# Recognition of a YdhG-like protein by a nanobody

The target is a YdhG-like domain-containing protein from Actinomycetes.

Target sequence: MAAKTQPTDVDPAAYCAGLPTARRREEGARLLALFGEATGAEAVIWGPSIVGYGEDPSPTPGGDTWPRVGFSPRKASISLYGLQGVPGAEEVLARLGKHRLGAGCVYVNGLADVDEEVLAALVALAWRHGEG

Starting nanobody, numbered sequentially along the chain: QVQLQESGGGLVQAGGSLRLSCAASGTTVSTNTNGWYRQAPGKEREFVATIFRYGYTDYADSVKGRFTISRDNAKNTVYLQMNSLKPEDTAVYYCAVVERPSPGSYRVERYWGQGTQVTVSS

Computed backbone of the complex, before any changes:
């Protein structure tokens, strides 16, 4: 039976430091700092590869939870979670830099393609929307 | 040790203005995310405004166009200019600082001031 994506006790700093390339290790380190500052929350590793912040009801069936915002550095791209569908996000996304939109996430090839100030603002906007 | 000291609160008539100050020591406002929050009696603390270390600002919808967050890096001080005040702006206003973690760290330190009372009479 396949495990659902759930919070783990994996050390987020160790996870990012163990990424397979120097580029991704550097990008992971920068994203940990950026997301931490933008949210004011501590990272939790979800499943095998998601660096997540917060915990909201999952959009998938079953009543599970999902991180409010997060990132997942992958070989071809970095996935950014929780940054669509929030009021005001479309305007901020337009200033982010080179990206692609998927179902529920934003893909960037690397941090060299994005304006980190805009990314931090987008993360903070999405974070604040979920606080109530 | 990080200390945040708010000042500038007081009693003001509706339509008036106040400028809140938050003097910081033990940390540098220019390298952190700085914010203002407020808490009215019987309510939860709520977001008012944020200024990021990169210069972007964000505001609660209820204060957009009336409040402006800024900072003076030389004085290590964050400000909240509050114009067109309404009775519903009555609250204790808190300064907050989130220190950006070092690269590779995810430990977040958030600091609060003791608050300053703002009272807006009709």
């Amino acid at each position: 039976m396949a495990a659902k994506t759930q919070p783990t006790d994996v050390d987020p700093a160790a996870y990012c430091a163990g990424l397979p390339t120097a580029r991704r290790r550097e990008e992971g380190a920068r994203l940990l700092a950026l997301f931490g500052e933008a949210t004011g929350a501590e990272a939790v590793i979800w499943g095998p590869s998601i660096v997540g912040y917060g915990e909201d009801p999952s959009p998938t069936p079953g009543g599970d939870t999902w991180p409010r915002v997060g990132f997942s550095p992958r070989k071809a791209s970095i996935s950014l979670y929780g940054l669509q569908g929030v009021p005001g996000a479309e305007e901020v996304l337009a200033r982010l830099g080179k990206h692609r939109l998927g179902a529920g996430c934003v893909y960037v090839n690397g941090l060299a393609d994005v304006d980190e100030e805009v990314l931090a603002a987008l993360v903070a906007l999405a974070w604040r929307h979920g606080e109530g | 040790q990080v200390q945040l000291q708010e000042s500038g609160g007081g009693l003001v008539q509706a339509g008036g203005s106040l400028r809140l100050s938050c003097a910081a020591s033990g940390t540098t406002v220019s390298t952190n995310t700085n914010g203002w929050y407020r808490q009215a009696p019987g309510k939860e603390r709520e977001f008012v405004a944020t200024i990021f270390r990169y210069g972007y600002t964000d505001y609660a919808d209820s204060v957009k166009g009336r409040f402006t967050i800024s900072r003076d890096n030389a004085k290590n001080t964050v400000y909240l200019q509050m114009n067109s005040l309404k009775p519903e702006d009555t609250a204790v206003y808190y300064c907050a600082v989130v220190e950006r973690p070092s690269p590779g760290s995810y430990r977040v330190e958030r600091y609060w001031g003791q608050g300053t009372q703002v009272t807006v009479s009709s």

All structures and binding changes described here are computed predictions, not laboratory measurements.

## R100M

Predicted binding falls after R100M, compared with the reference, the best design so far and at this point the starting nanobody. In CDR3, R100 lies against target A33, L34 and E37 and forms a salt bridge with E37. Methionine is long but uncharged, and the mutant cannot be placed reliably on the target, which suggests that the charge matters.

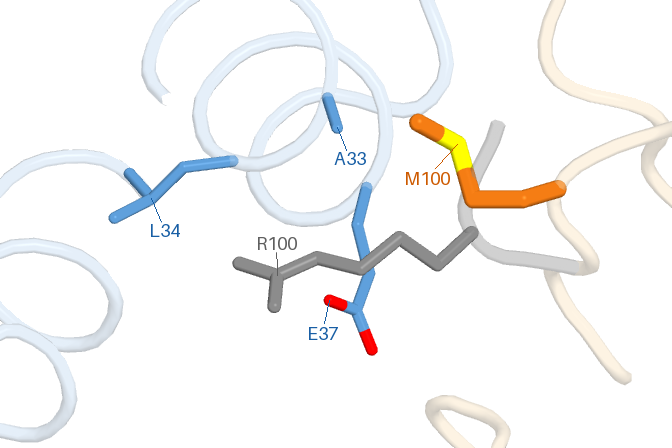
R100M overlaid on the reference pose near target A33, L34 and E37, with the old side chain gray, the new one orange and target residues blue. Each close-up shows one of several predicted models, with close polar atoms joined by dashes; a bond that most other predictions lack is treated as absent in the text.

## Y106F

Introduced into the reference, Y106F produces a predicted loss in binding. Y106 of CDR3 hydrogen-bonds to target D11 and rests against P12, A13, E42 and A43. Phenylalanine keeps the ring without the hydroxyl, and the modelled complex becomes uncertain. The polar tip probably helps seat the loop in this design.

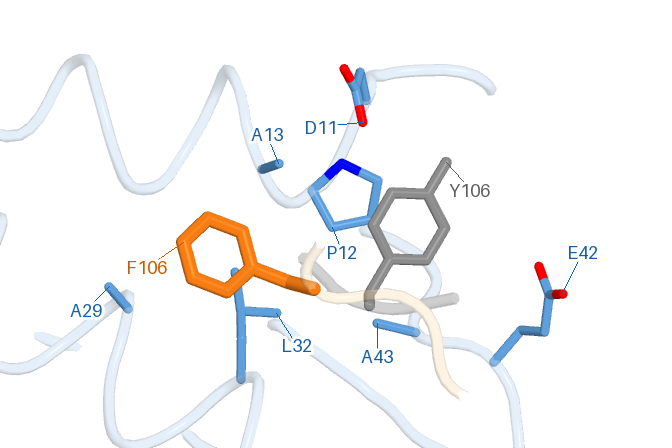
Y106F among target D11, P12, A13, E42 and A43.

## R100G

The binder bearing R100G is expected to engage the target less tightly than the reference does. Glycine gives up both the charge facing target E37 and the chain that covers A33 and L34, and no dependable binding mode emerges. Lost charge is the likely common cause with R100M.

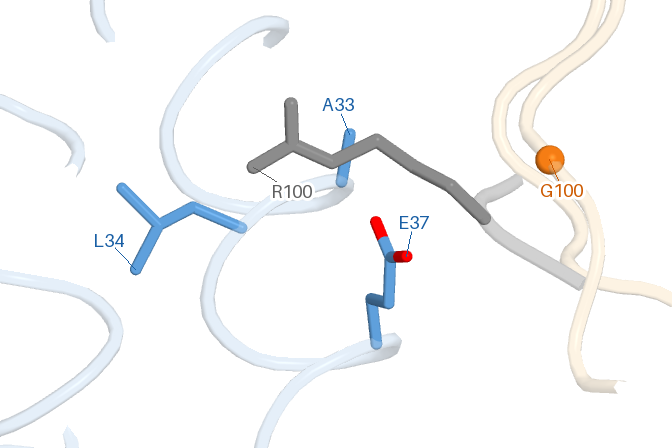
R100G beside target A33, L34 and E37.

## P103S

Variant P103S is predicted to lower affinity. P103 of CDR3 touches target A29, whereas the serine mutant has no well-defined position on the target. A small polar side chain is plausibly a poor partner for an alanine methyl group.

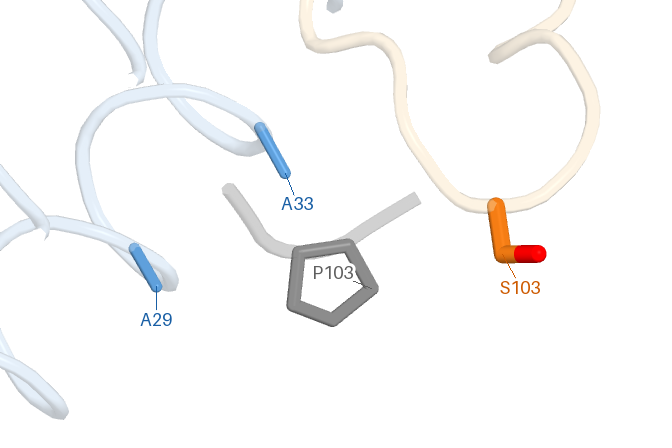
P103S overlaid on the reference pose near target A29 and A33.

## P103I

Modelled binding improves after P103I. Isoleucine keeps the contact with target A29 and extends to R30, while binder P101 gains a contact with target G36. The binder gives up the T33 backbone hydrogen bond to target E37, the V98 contact with E37 and the R100 contact with A33. The larger nonpolar surface apparently outweighs these losses, and this mutant becomes the reference.

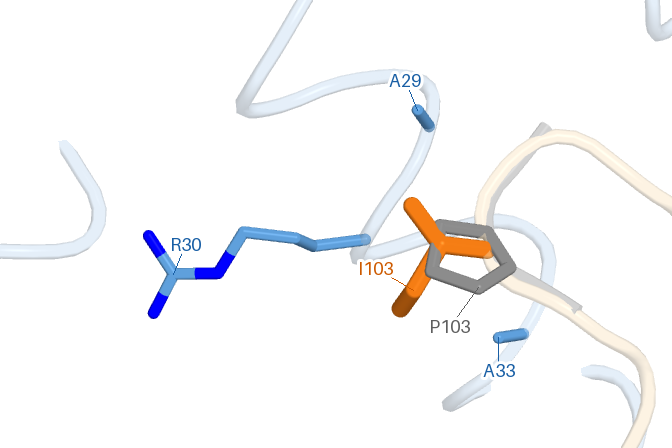
P103I beside target A29, R30 and A33.

## Y54R

Placed in the reference, Y54R produces a large loss in predicted binding. Y54 of CDR2 lies against target E117, so arginine might seem a natural partner, yet the mutant finds no convincing fit. The site may need a flat ring more than a complementary charge.

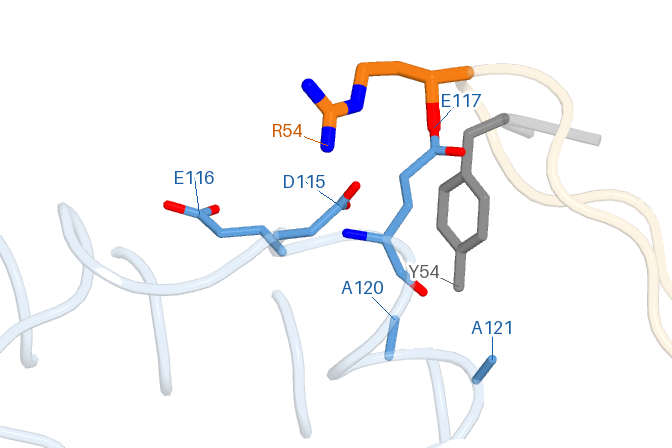
Y54R near target D115, E116, E117, A120 and A121.

## Y54F

With Y54F, the binder is predicted to hold the target more tightly than the reference does. Tyrosine touches only target E117, but phenylalanine reaches E37, E117, A120 and A121. Removing the hydroxyl probably lets the ring settle against the small nonpolar alanines. F54 joins I103 in the reference.

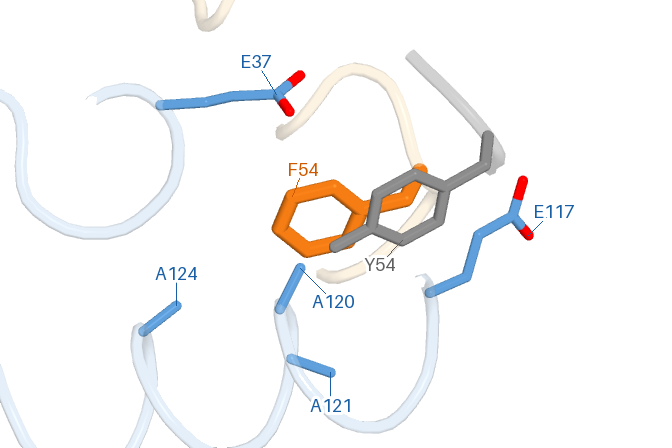
Y54F among target E37, E117, A120, A121 and A124.

## D58V

The prediction classes D58V as strongly affinity-lowering. D58 of CDR2 lies against target R128 and forms a salt bridge with it. Valine cannot pair with that charge, and the mutant's placement is unreliable. In this reference, nothing seems to compensate for the missing ion pair.

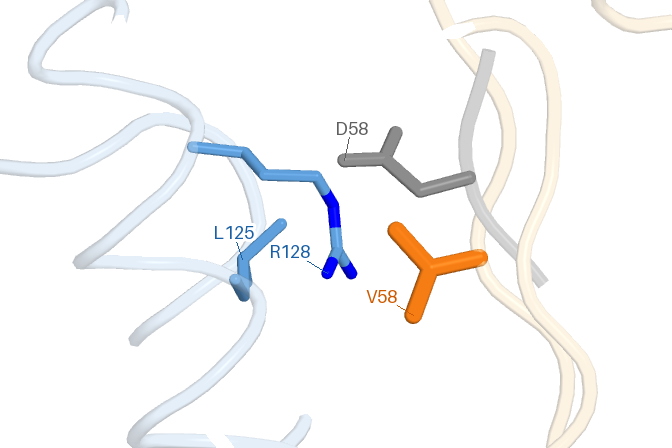
D58V near target L125 and R128.

## I103P

Computed binding drops sharply after the reversion I103P. Isoleucine covers target A29 and R30, while proline only grazes A29 and A33. Binder F52 trades its contact with target A38 for A121, F54 loses A120, and binder T33 and V98 pick up interactions with target E37. The result supports the inference that position 103 benefits from a side chain with nonpolar reach.

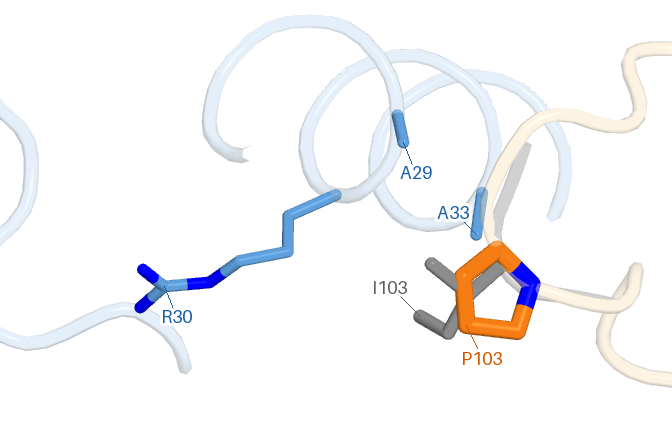
I103P beside target A29, R30 and A33.

## D58R

Introducing D58R causes a large predicted loss in binding. The acid that pairs with target R128 becomes a second positive charge, and no trustworthy complex is obtained. Repulsion probably adds to the cost of breaking the salt bridge.

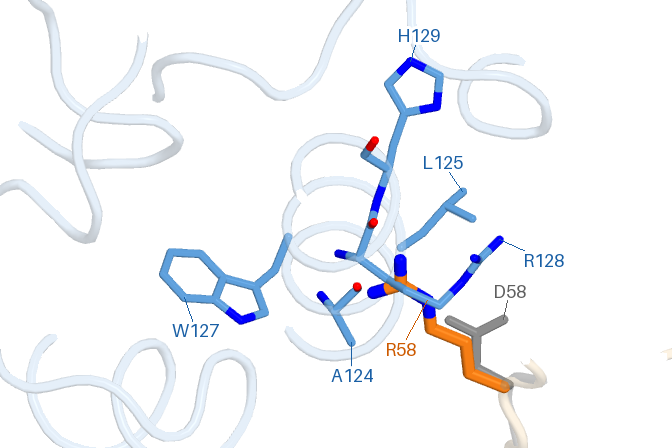
D58R overlaid on the reference pose near target A124, L125, W127, R128 and H129.

## F52L and D58V

The binder carrying both F52L and D58V is expected to engage the target more tightly than the reference does. In CDR2, F52 touches target A38 and A124, whereas L52 touches A120 and A124. V58 gives up the salt bridge but lies against target A124, L125 and R128. Elsewhere, binder T33 gains a hydrogen bond to the backbone of target E37, and binder V98 meets G40. Binder F54 loses target A121, and binder Y106 loses its hydrogen bond to D11.

D58V alone is strongly unfavorable in the same reference, so its effect depends on position 52. The smaller leucine may let CDR2 shift until valine reaches the nonpolar face of the target helix. F52L is not tested alone, so its separate contribution is unknown. Both substitutions enter the reference.

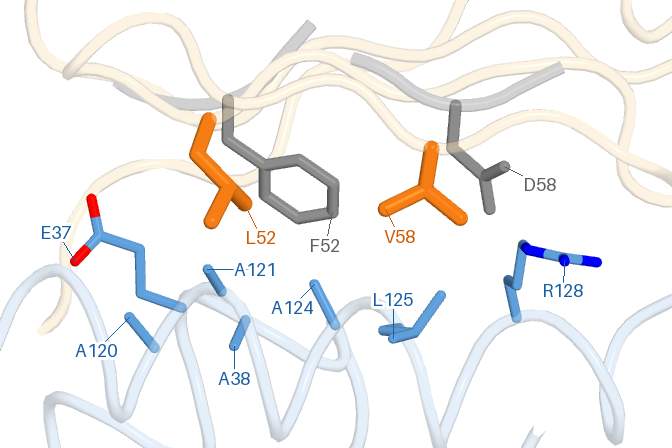
F52L and D58V near target A38, A120, A121, A124, L125 and R128.

## Y56R and Y59F

The combination of Y56R and Y59F is predicted to lower affinity greatly. In CDR2, Y56 rests on target A121 and Y59 makes a backbone hydrogen bond to target R128. The double mutant has no secure binding mode. Arginine may be ill suited to the nonpolar surface around A121, but the two effects cannot be separated.

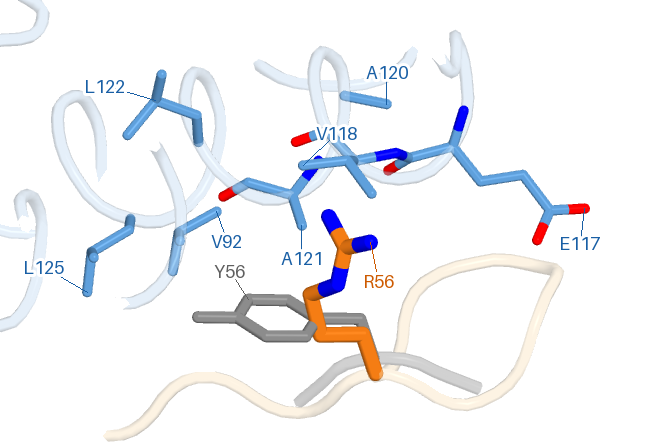
Y56R overlaid on the reference pose near target V92, E117, A121 and L125.

## R100K

Predicted binding is essentially unchanged after R100K. In the current reference, R100 touches target E37 without a salt bridge, and lysine does the same. Together with the earlier methionine and glycine mutants, this suggests that a positive charge near E37 matters more than its exact form. The reference keeps R100.

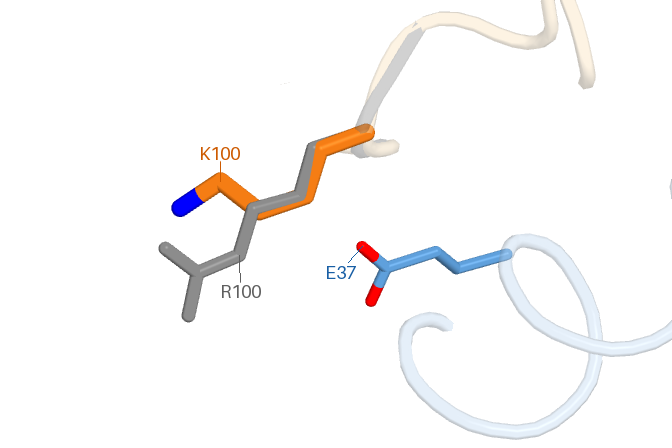
R100K beside target E37.

## Y59D

Introduced into the reference, Y59D produces a loss in modelled binding. The backbone hydrogen bond from Y59 to target R128 disappears, and aspartate makes no lasting contact despite its complementary charge. Binder R100 regains a salt bridge with target E37, while V108 loses E42. The tyrosine side chain may help hold its own backbone in position.

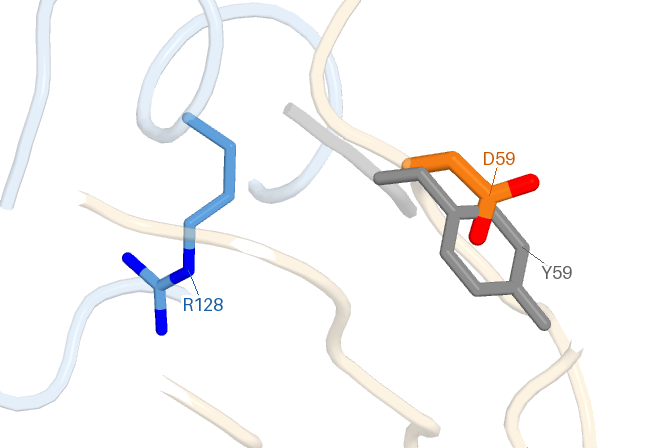
Y59D near target R128.

## F54M

The F54M binder is predicted to engage the target far less tightly than the reference does. Phenylalanine touches target E117 and A120, but methionine keeps only E117. Binder R53 also loses its packing against target E37, although R100 gains a salt bridge there. As with arginine, a flexible chain seems unable to replace the ring.

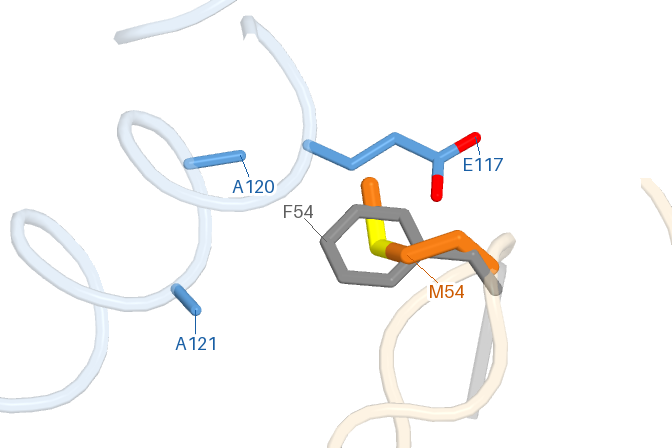
F54M near target E117, A120 and A121.

## I103P and Y106W

The variant with I103P and Y106W is computed to have lower affinity. W106 adds target L32, E42 and A43 to the tyrosine's contacts with P12 and A13, but P103 has no persistent contact where isoleucine covers A29 and R30. CDR3 also loses the G104 backbone hydrogen bond to target A29, the P101 contact with E37 and the V108 contact with E42. The earlier reversion makes proline a likely contributor, while the effect of tryptophan alone is unknown.

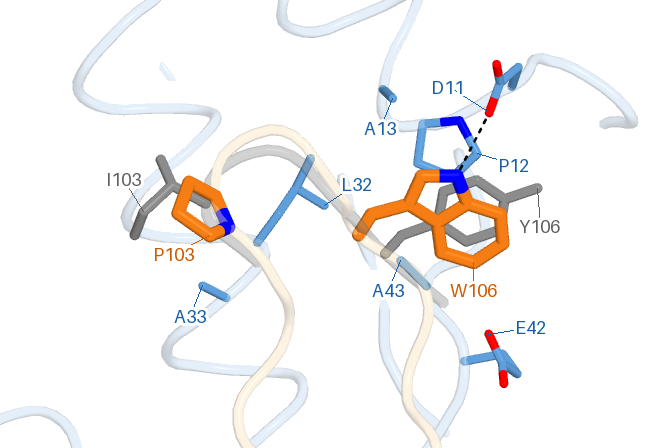
Y106W, made together with I103P, near target P12, A13, L32, E42 and A43.

## T33D and Y56T

Predicted binding is greatly reduced after T33D and Y56T, and the binder's position becomes uncertain. In the reference, T33 of CDR1 hydrogen-bonds to the backbone of target E37, and Y56 rests on target A121. Aspartate would bring a negative charge near E37, and threonine would cover less surface than tyrosine. Either could account for the loss.

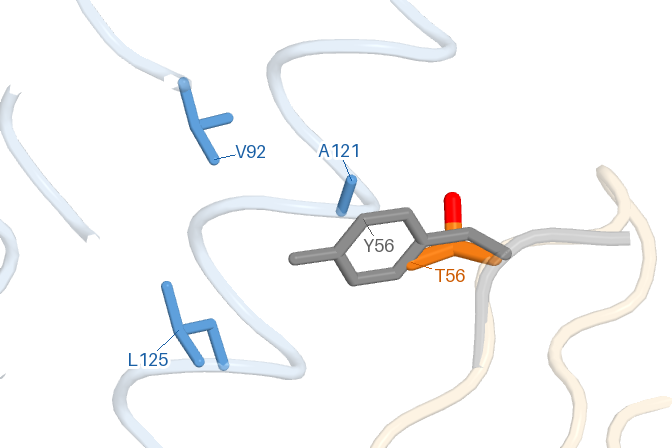
Y56T overlaid on the reference pose near target V92, A121 and L125.

## The final design and what the target favors

The best design carries F52L, Y54F, D58V and P103I. It is predicted to bind far better than the starting nanobody, with a confidently modelled interface.

Final sequence: QVQLQESGGGLVQAGGSLRLSCAASGTTVSTNTNGWYRQAPGKEREFVATILRFGYTVYADSVKGRFTISRDNAKNTVYLQMNSLKPEDTAVYYCAVVERPSIGSYRVERYWGQGTQVTVSS

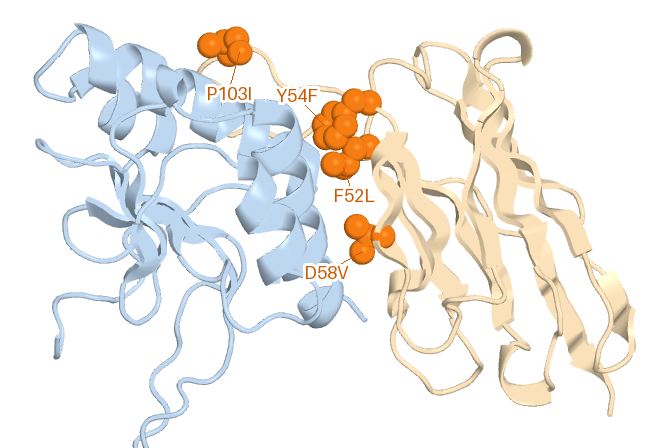
The final complex, with the target pale blue, the binder pale orange and side chains that differ from the start as orange spheres.

Along the target helix bearing E117 to R128, the predictions favor nonpolar packing from CDR2. Binder position 54 does best with phenylalanine against E117 and A120. Leucine at 52 and valine at 58 work as a pair over A120, A124 and L125, while with phenylalanine at 52, aspartate is preferred at 58. Y56 covers target A121, although it is never changed alone. Target R128 retains polar partners in the backbone of binder Y59 and in framework D61, which forms a salt bridge with it.

On the helix bearing target A29 to E37, the predictions favor isoleucine at binder position 103, next to the backbone hydrogen bond from G104 to A29. Target E37 suits a positive neighborhood, with arginine or lysine at binder position 100 and a salt bridge from R53. Binder Y106 rests on target P12 and A13, and V108 covers G36 and the loop from G40 to E42.

The predictions disfavor methionine or glycine at binder position 100, serine or proline at 103, flexible chains at 54, arginine at 58, aspartate at 59 and, at least in the starting design, phenylalanine at 106. An opposite charge nearby is not enough to justify a substitution, and one that fails alone may succeed when a neighbor changes with it.